# Side-chain preferences of a nanobody against a Romboutsia DUF3343 protein

This site asks a binder to satisfy two kinds of chemistry at once. On the DUF3343 domain-containing protein from Romboutsia, a helix mixes histidines and charged residues with an isoleucine, while the neighbouring strands offer nonpolar side chains. A partner must cover the greasy surface without leaving buried polar groups unpaired. The binder here is a 117-residue nanobody (VHH).

Target sequence: MNEMYIVSFNSTHHAIRLDKLLSEASVRATTLPTPREITASCGISIRFLYDDIDKVKNTLIENSVEYKGIYKITRLENGSKKVENID

Starting nanobody: QVQLQESGGGLVQAGGSLRLSCKASGIIFRGVAMTWYRQAPGKERELVALIKIDGGILTVDSVKGRFTISRDNVQNTVYLEMNNLKPEDTAVYYCNAADPDRWADYWGQGTQVTVSS

This is the structural model for those sequences.
């Protein structure tokens, strides 16, 4: 529960395209502001469940959706956050 | 030809209100997500609020509860209602239309908002 998985983007239309594609495939996803620990030009990220990571990755590839990265964000006990690129 | 025209900016006292508008032409408005960004002098452009094609809304924490994004699909216009304005809200506000089917972002020229203390 102290972790989340996101795709971050440098362009807004790619973020919106992934959001639309995941919705059409009934994959649970939410939009959020890109966490401050990640630099993303458009400031928009899409959160997904880890169980869906292969579906998300396949959707990105099959539809040529450009993205900045795929990240696991873990909130540590001291209140800081650990960011891992898991692409 | 896609055009986005922002309006409604200006000078306002802290605590005041403004309503920004962005009228879009040359796009299928119902098919785009609309976003407000802002850029203060010497700072990077930052997200303010997004309204998705399905009407879902995202608002950044710094303006949550004070700013409201909405869209009128008949008038092809997105709005940003800004209440309880603060000097740190001073920026040029830009409208963005994101078209996932055309693989494109479109940008307006911006409207200045200046909040005096």
């Amino acid at each position: 529960m102290n972790e989340m998985y996101i795709v971050s983007f440098n362009s807004t239309h790619h973020a919106i395209r992934l959001d639309k594609l995941l919705s059409e495939a009934s994959v649970r996803a939410t939009t959020l502001p890109t966490p401050r620990e990640i630099t993303a030009s458009c400031g928009i990220s899409i959160r997904f469940l880890y169980d869906d990571i292969d579906k998300v990755k396949n959707t990105l590839i099959e539809n040529s959706v450009e993205y900045k990265g795929i990240y696991k964000i873990t909130r540590l006990e001291n209140g800081s956050k650990k960011v891992e690129n898991i692409d | 030809q896609v055009q986005l025209q922002e309006s409604g900016g200006g000078l306002v006292q802290a605590g005041g209100s403004l309503r920004l508008s962005c009228k879009a032409s040359g796009i299928i408005f119902r098919g785009v997500a609309m976003t407000w960004y802002r850029q203060a002098p010497g700072k990077e452009r930052e997200l303010v609020a997004l309204i998705k094609i399905d009407g879902g809304i995202l608002t950044v924490d710094s303006v949550k509860g004070r700013f409201t994004i909405s869209r009128d699909n008949v008038q092809n216009t997105v709005y940003l209602e800004m209440n309880n304005l603060k000097p740190e809200d001073t920026a040029v506000y830009y409208c963005n239309a994101a078209d996932p089917d055309r693989w494109a972002d479109y940008w307006g020229q911006g409207t200045q908002v200046t909040v005096s203390s």

All structures and outcomes are computed rather than measured, so every judgement about binding is a prediction. Numbering runs sequentially along each chain and follows no antibody scheme.

In the starting model, the nanobody's CDR3 loop lies against target Thr12, His13, Ile16 and Arg17, while CDR2 and the framework reach Asp19, Leu32, Pro33, Cys42 and Ile44. Each mutant is made from, and compared with, the working design, meaning the best so far. Mutations always refer to the nanobody.

## 1. Pro100→Ile

Pro100→Ile, in CDR3, ranks lower than the starting design. The proline packs against target Ile16 and Arg17, and its backbone hydrogen-bonds to Arg17. The mutant docks differently, with Ile100 against target Met4 and Pro35. Both residues are nonpolar, so the ring's shape or its restraint on the backbone may be what matters.

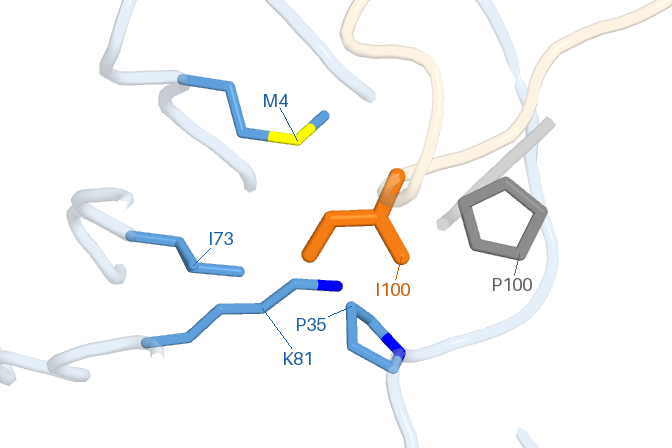
Pro100→Ile near target Met4, Pro35, Ile73 and Lys81, with the old binder laid onto the new pose (old side chain gray, new one orange, target residues blue). Dashes in these pictures mark polar contacts in a single prediction; the text follows the consensus of the predictions, so the two can differ.

## 2. Asp105→Leu

Asp105→Leu brings a large predicted loss. This CDR3 aspartate packs on target Thr12 and His13, hydrogen-bonds to the backbone of both, and also bonds to the histidine side chain. Leucine has a similar outline but cannot make those bonds, which probably explains why no reliable complex is modelled.

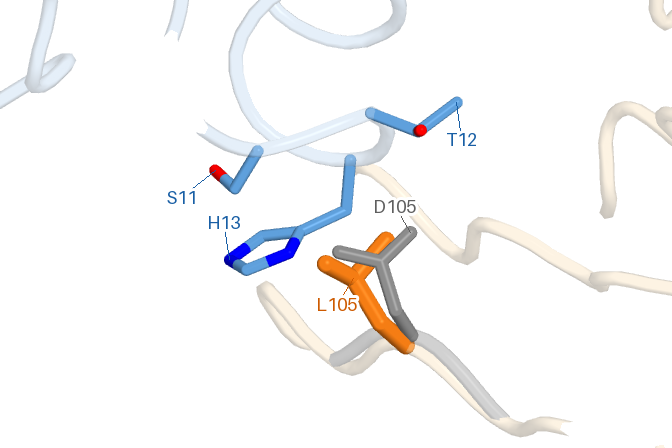
Asp105→Leu laid onto the earlier pose, beside target Ser11, Thr12 and His13.

## 3. Asn96→Arg

With Asn96→Arg, the nanobody scores far below the working design. Asn96, at the base of CDR3, only grazes target Thr12, yet the mutant finds no dependable placement. That faint contact explains little, though a long, positive side chain may be hard to accommodate here.

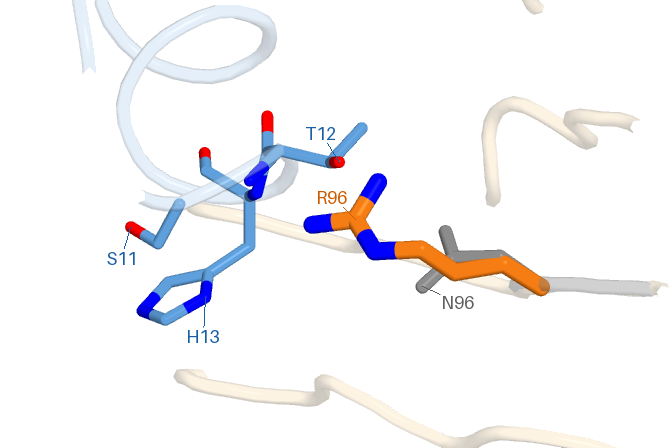
Asn96→Arg laid onto the earlier pose, beside target Ser11, Thr12 and His13.

## 4. Trp103→Ile

Trp103→Ile ranks much lower. The CDR3 tryptophan spreads across target His13, His14, Arg17, Ser64 and Val65 and makes a backbone hydrogen bond to His13. With isoleucine, the docking becomes uncertain. A short, branched side chain plausibly lacks the reach to span this largely polar surface.

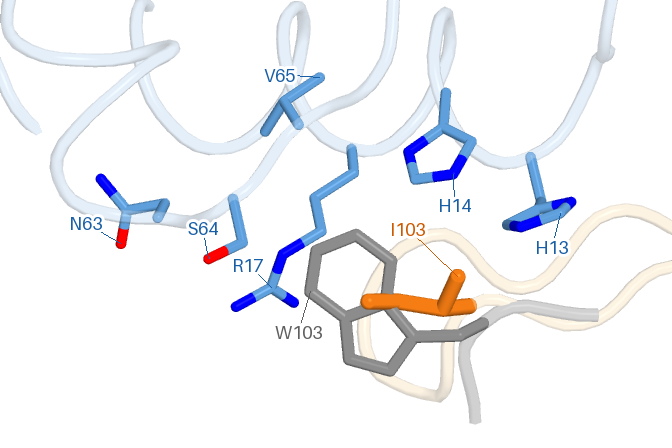
Trp103→Ile laid onto the earlier pose, with target His13, His14, Arg17, Asn63, Ser64 and Val65.

## 5. Pro100→Glu

Pro100→Glu is a predicted loss. Glutamate could in principle pair with target Arg17, but the pose changes and the proline's contacts with Ile16 and Arg17 disappear. Glu100 instead rests on target Pro35, close to the like charge of Glu37. As with isoleucine, removing the ring may let the loop change shape.

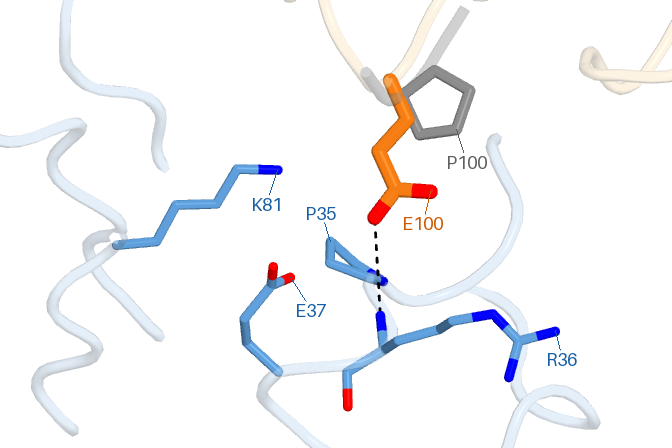
Pro100→Glu near target Pro35, Arg36, Glu37 and Lys81, with the old binder laid onto the new pose.

## 6. Asp99→Tyr

The Asp99→Tyr mutant falls far below the working design and yields no trustworthy pose. Asp99 merely brushes target His13, so direct contacts do not account for the result. The aspartate may help shape CDR3, or the aromatic ring may not fit.

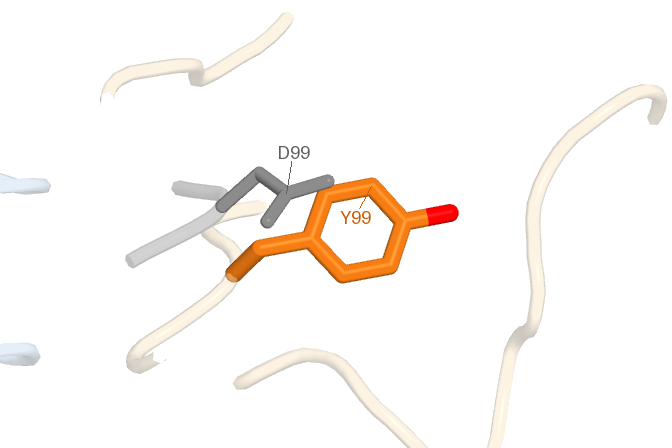
Asp99→Tyr, with no target residue close enough to be drawn.

## 7. Ala104→Gly

Ala104→Gly scores below the working design. The alanine has only marginal contact with target His13, and in the mutant's altered pose the glycine just skims target Arg47. Glycine gives a backbone more freedom, which could unsettle the flanking CDR3 residues, Trp103 and Asp105.

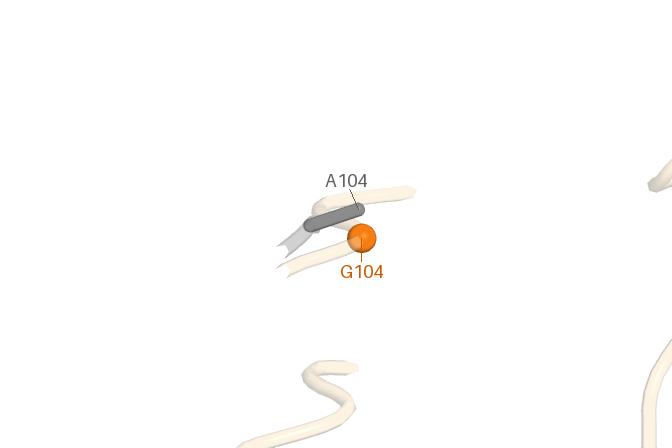
Ala104→Gly with the old binder laid onto the new pose and no target residue close enough to be drawn.

## 8. Pro100→Leu

Pro100→Leu ranks lower. The nanobody again shifts, and position 100 leaves target Ile16 and Arg17 to pack on Leu32 and Pro35, with a backbone hydrogen bond to Lys81. Branched, acidic and more flexible nonpolar replacements all displace the binder, suggesting that proline's fixed geometry supports the original pose.

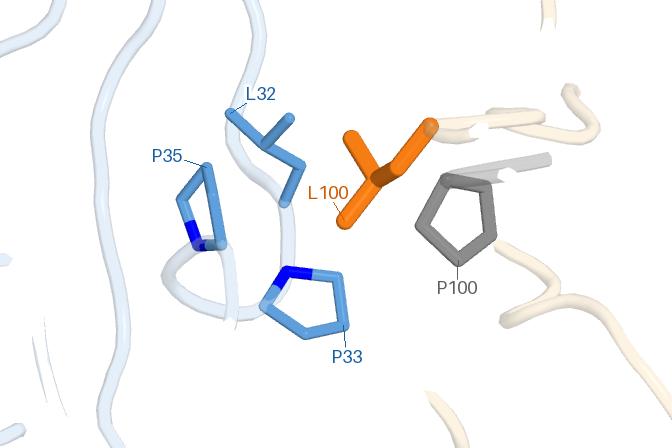
Pro100→Leu near target Leu32, Pro33 and Pro35, with the old binder laid onto the new pose.

## 9. Asp105→Glu

Asp105→Glu gives a predicted loss despite preserving the charge. Glutamate keeps the bonds to the backbone of target Thr12 and His13, still packs on His13, and adds a bond to Ser11. However, it gives up the packing on Thr12 and the bond to the His13 side chain. The extra methylene seems to spoil a close fit.

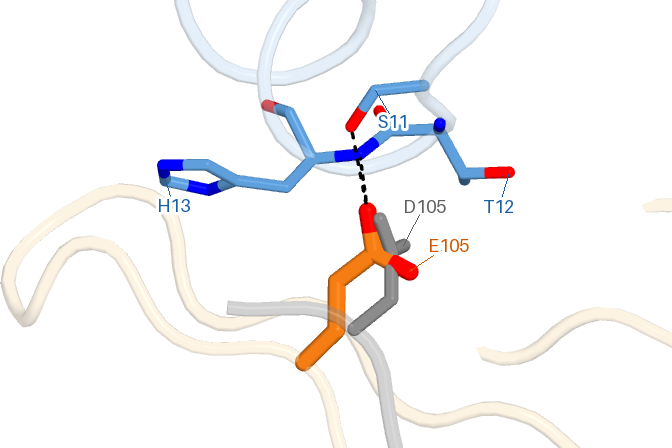
Asp105→Glu beside target Ser11, Thr12 and His13.

## 10. Asn96→Asp

Asn96→Asp ranks higher and becomes the working design. Where asparagine hardly meets target Thr12, aspartate forms a hydrogen bond to it. Elsewhere, nanobody Leu47 gains packing on target Gly43, while Trp103 loses touch with target Val65. A carboxylate is a stronger acceptor than an amide of almost the same size, which may suit the threonine hydroxyl.

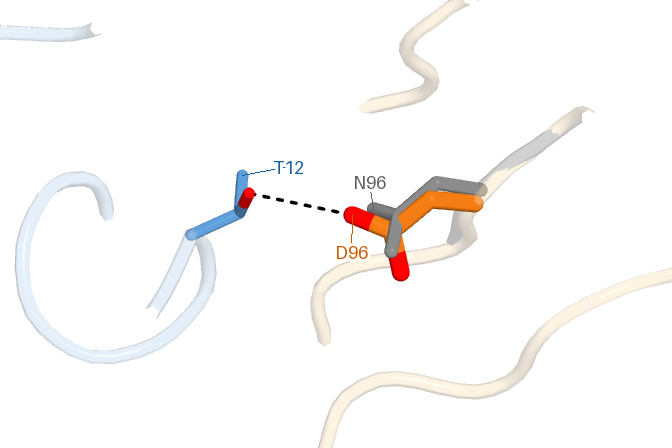
Asn96→Asp beside target Thr12.

## 11. Asp96→Ser

Asp96→Ser produces a large predicted loss against the new working design. The bond to target Thr12 is gone, the pose changes, and serine has no persistent contact with the target. Together with the arginine result, this suggests that position 96 needs roughly the length of asparagine or aspartate, preferably with a negative charge.

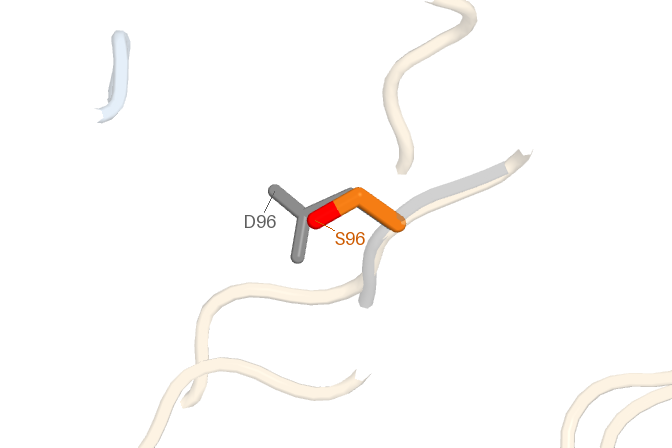
Asp96→Ser with the old binder laid onto the new pose and no target residue close enough to be drawn.

## 12. Asp105→Tyr

Asp105→Tyr scores far below the working design, and its placement on the target is unresolved. A bulky phenol is unlikely to reproduce the aspartate's short-range bonds to target Thr12 and His13. Those residues begin a helix, where exposed backbone NH groups typically welcome a compact carboxylate, consistent with the leucine and glutamate results.

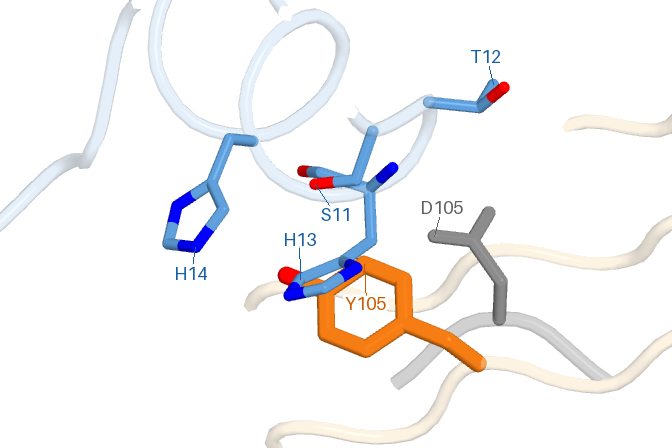
Asp105→Tyr laid onto the earlier pose, beside target Ser11, Thr12, His13 and His14.

## 13. Ala104→Gln

Ala104→Gln ranks about level with the working design, so alanine stays. Both side chains make only glancing contact with target His13. The position evidently has room for a longer polar residue, which adds no substantial interaction.

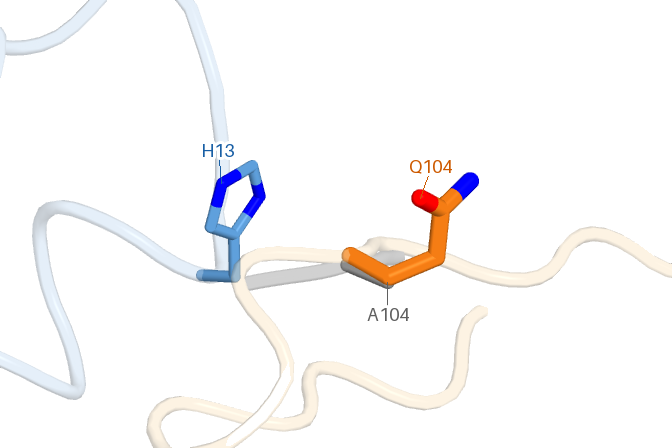
Ala104→Gln beside target His13.

## 14. Leu50→Thr

For Leu50→Thr, the prediction is essentially unchanged, and leucine is retained. In the working design, this CDR2 leucine packs on target Ile16 and Ile44. The smaller threonine reaches only Ile44, but nanobody Leu58 now touches Ile44 too, perhaps making up for the missing contact.

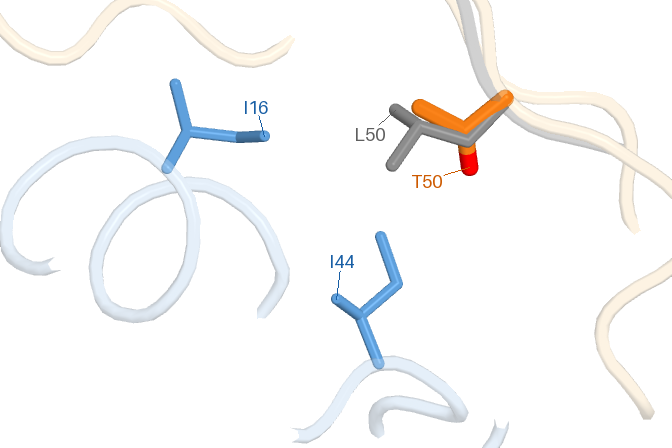
Leu50→Thr with target Ile16 and Ile44.

## 15. Ala104→Gly

Ala104→Gly, now in the Asp96 background, ranks far lower. The alanine's light contact with target His13 gives way to a model with no convincing pose. Since glutamine is tolerated and glycine loses in both backgrounds, backbone flexibility is a likelier cause than the lost contact.

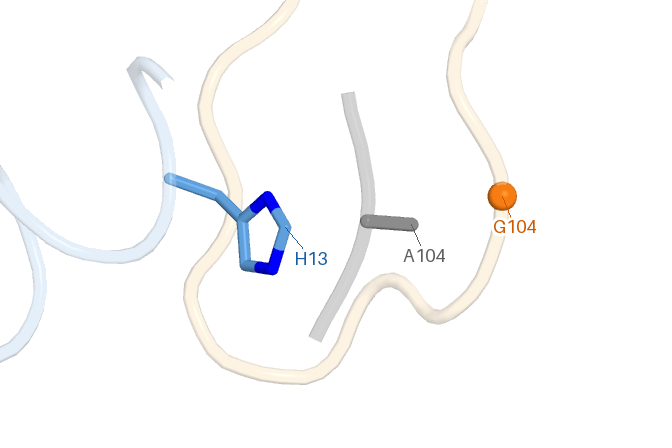
Ala104→Gly laid onto the earlier pose, beside target His13.

## 16. Leu58→Glu

A large predicted loss follows Leu58→Glu. The CDR2 leucine covers target Leu32 and Pro33, whereas glutamate packs on and hydrogen-bonds to Thr31. Framework Tyr37 also loses its bond to the backbone of target Cys42. The new polar contact apparently cannot repay the loss of nonpolar packing and that bond.

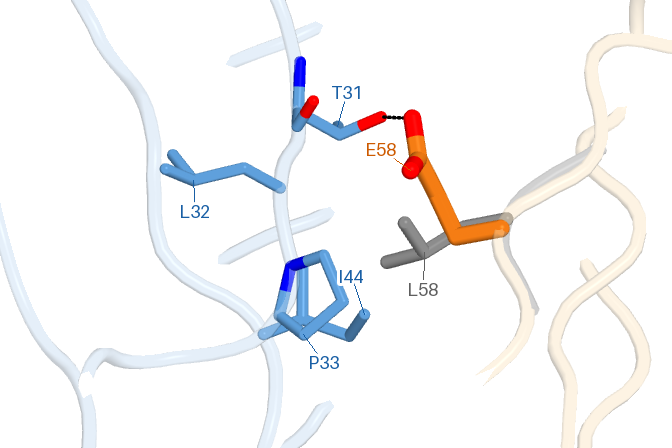
Leu58→Glu with target Thr31, Leu32, Pro33 and Ile44.

## 17. Trp103→Arg

Trp103→Arg scores above the working design and is carried forward. Arginine keeps the backbone bond to target His13 and the packing on Arg17 and Ser64. It gives up packing on His13 and His14 but adds hydrogen bonds to the backbone of Asn63 and Ser64. These bonds appear to outweigh the nearby like charge of Arg17. Unlike isoleucine, arginine offers both reach and hydrogen-bond donors.

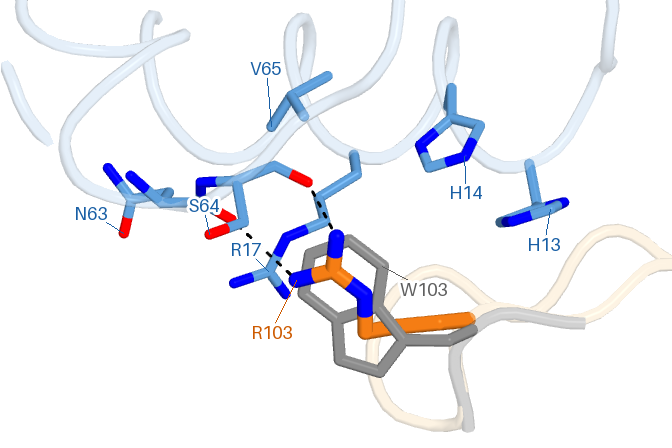
Trp103→Arg with target His13, His14, Arg17, Asn63, Ser64 and Val65.

## The final design

The best design carries Asn96→Asp + Trp103→Arg. It ranks far higher than the starting nanobody, and its interface is predicted with confidence.

Final nanobody: QVQLQESGGGLVQAGGSLRLSCKASGIIFRGVAMTWYRQAPGKERELVALIKIDGGILTVDSVKGRFTISRDNVQNTVYLEMNNLKPEDTAVYYCDAADPDRRADYWGQGTQVTVSS

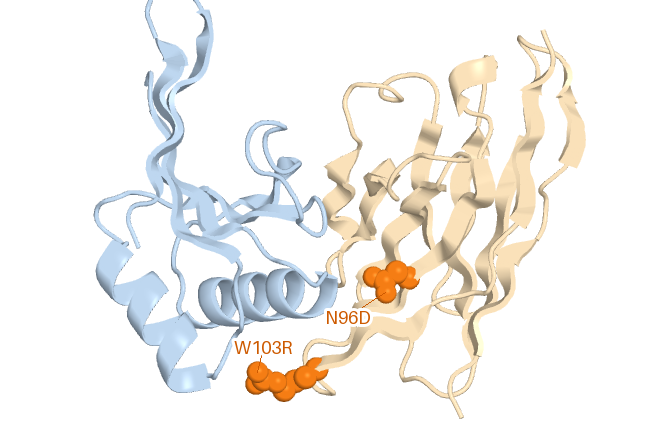
The whole final complex, with the target pale blue, the nanobody pale orange and the side chains at positions 96 and 103 as orange spheres.

## What this target wants from a binder

The predictions favor precisely sized polar groups around the target's Thr12–Arg17 stretch. Nanobody position 105 does best as aspartate, fitted against target Thr12 and His13. Aspartate is also preferred at 96, although its bond to Thr12 is not evident in the final model, so that bond may not be the whole explanation. Position 103 favors a long side chain, with arginine reaching the backbone of target Asn63 and Ser64.

The models also favor a restrained CDR3, with proline at 100 against target Ile16 and Arg17, aspartate kept at 99, and alanine or glutamine at 104. On the nonpolar patch, Leu58 should cover target Leu32 and Pro33, while position 50 accepts leucine or threonine. Nanobody Tyr37 bonds to target Thr12 and Cys42, and nanobody Lys52 and Asp101 form salt bridges with target Asp19 and Lys20 respectively, but these positions are untested.

The predictions disfavor replacing Pro100 or Asp105, even when the charge is conserved. They also argue against arginine or serine at 96, tyrosine at 99, isoleucine at 103, glycine at 104 and glutamate at 58. As positions 96, 99 and 104 show, a residue with little target contact is not necessarily free to change.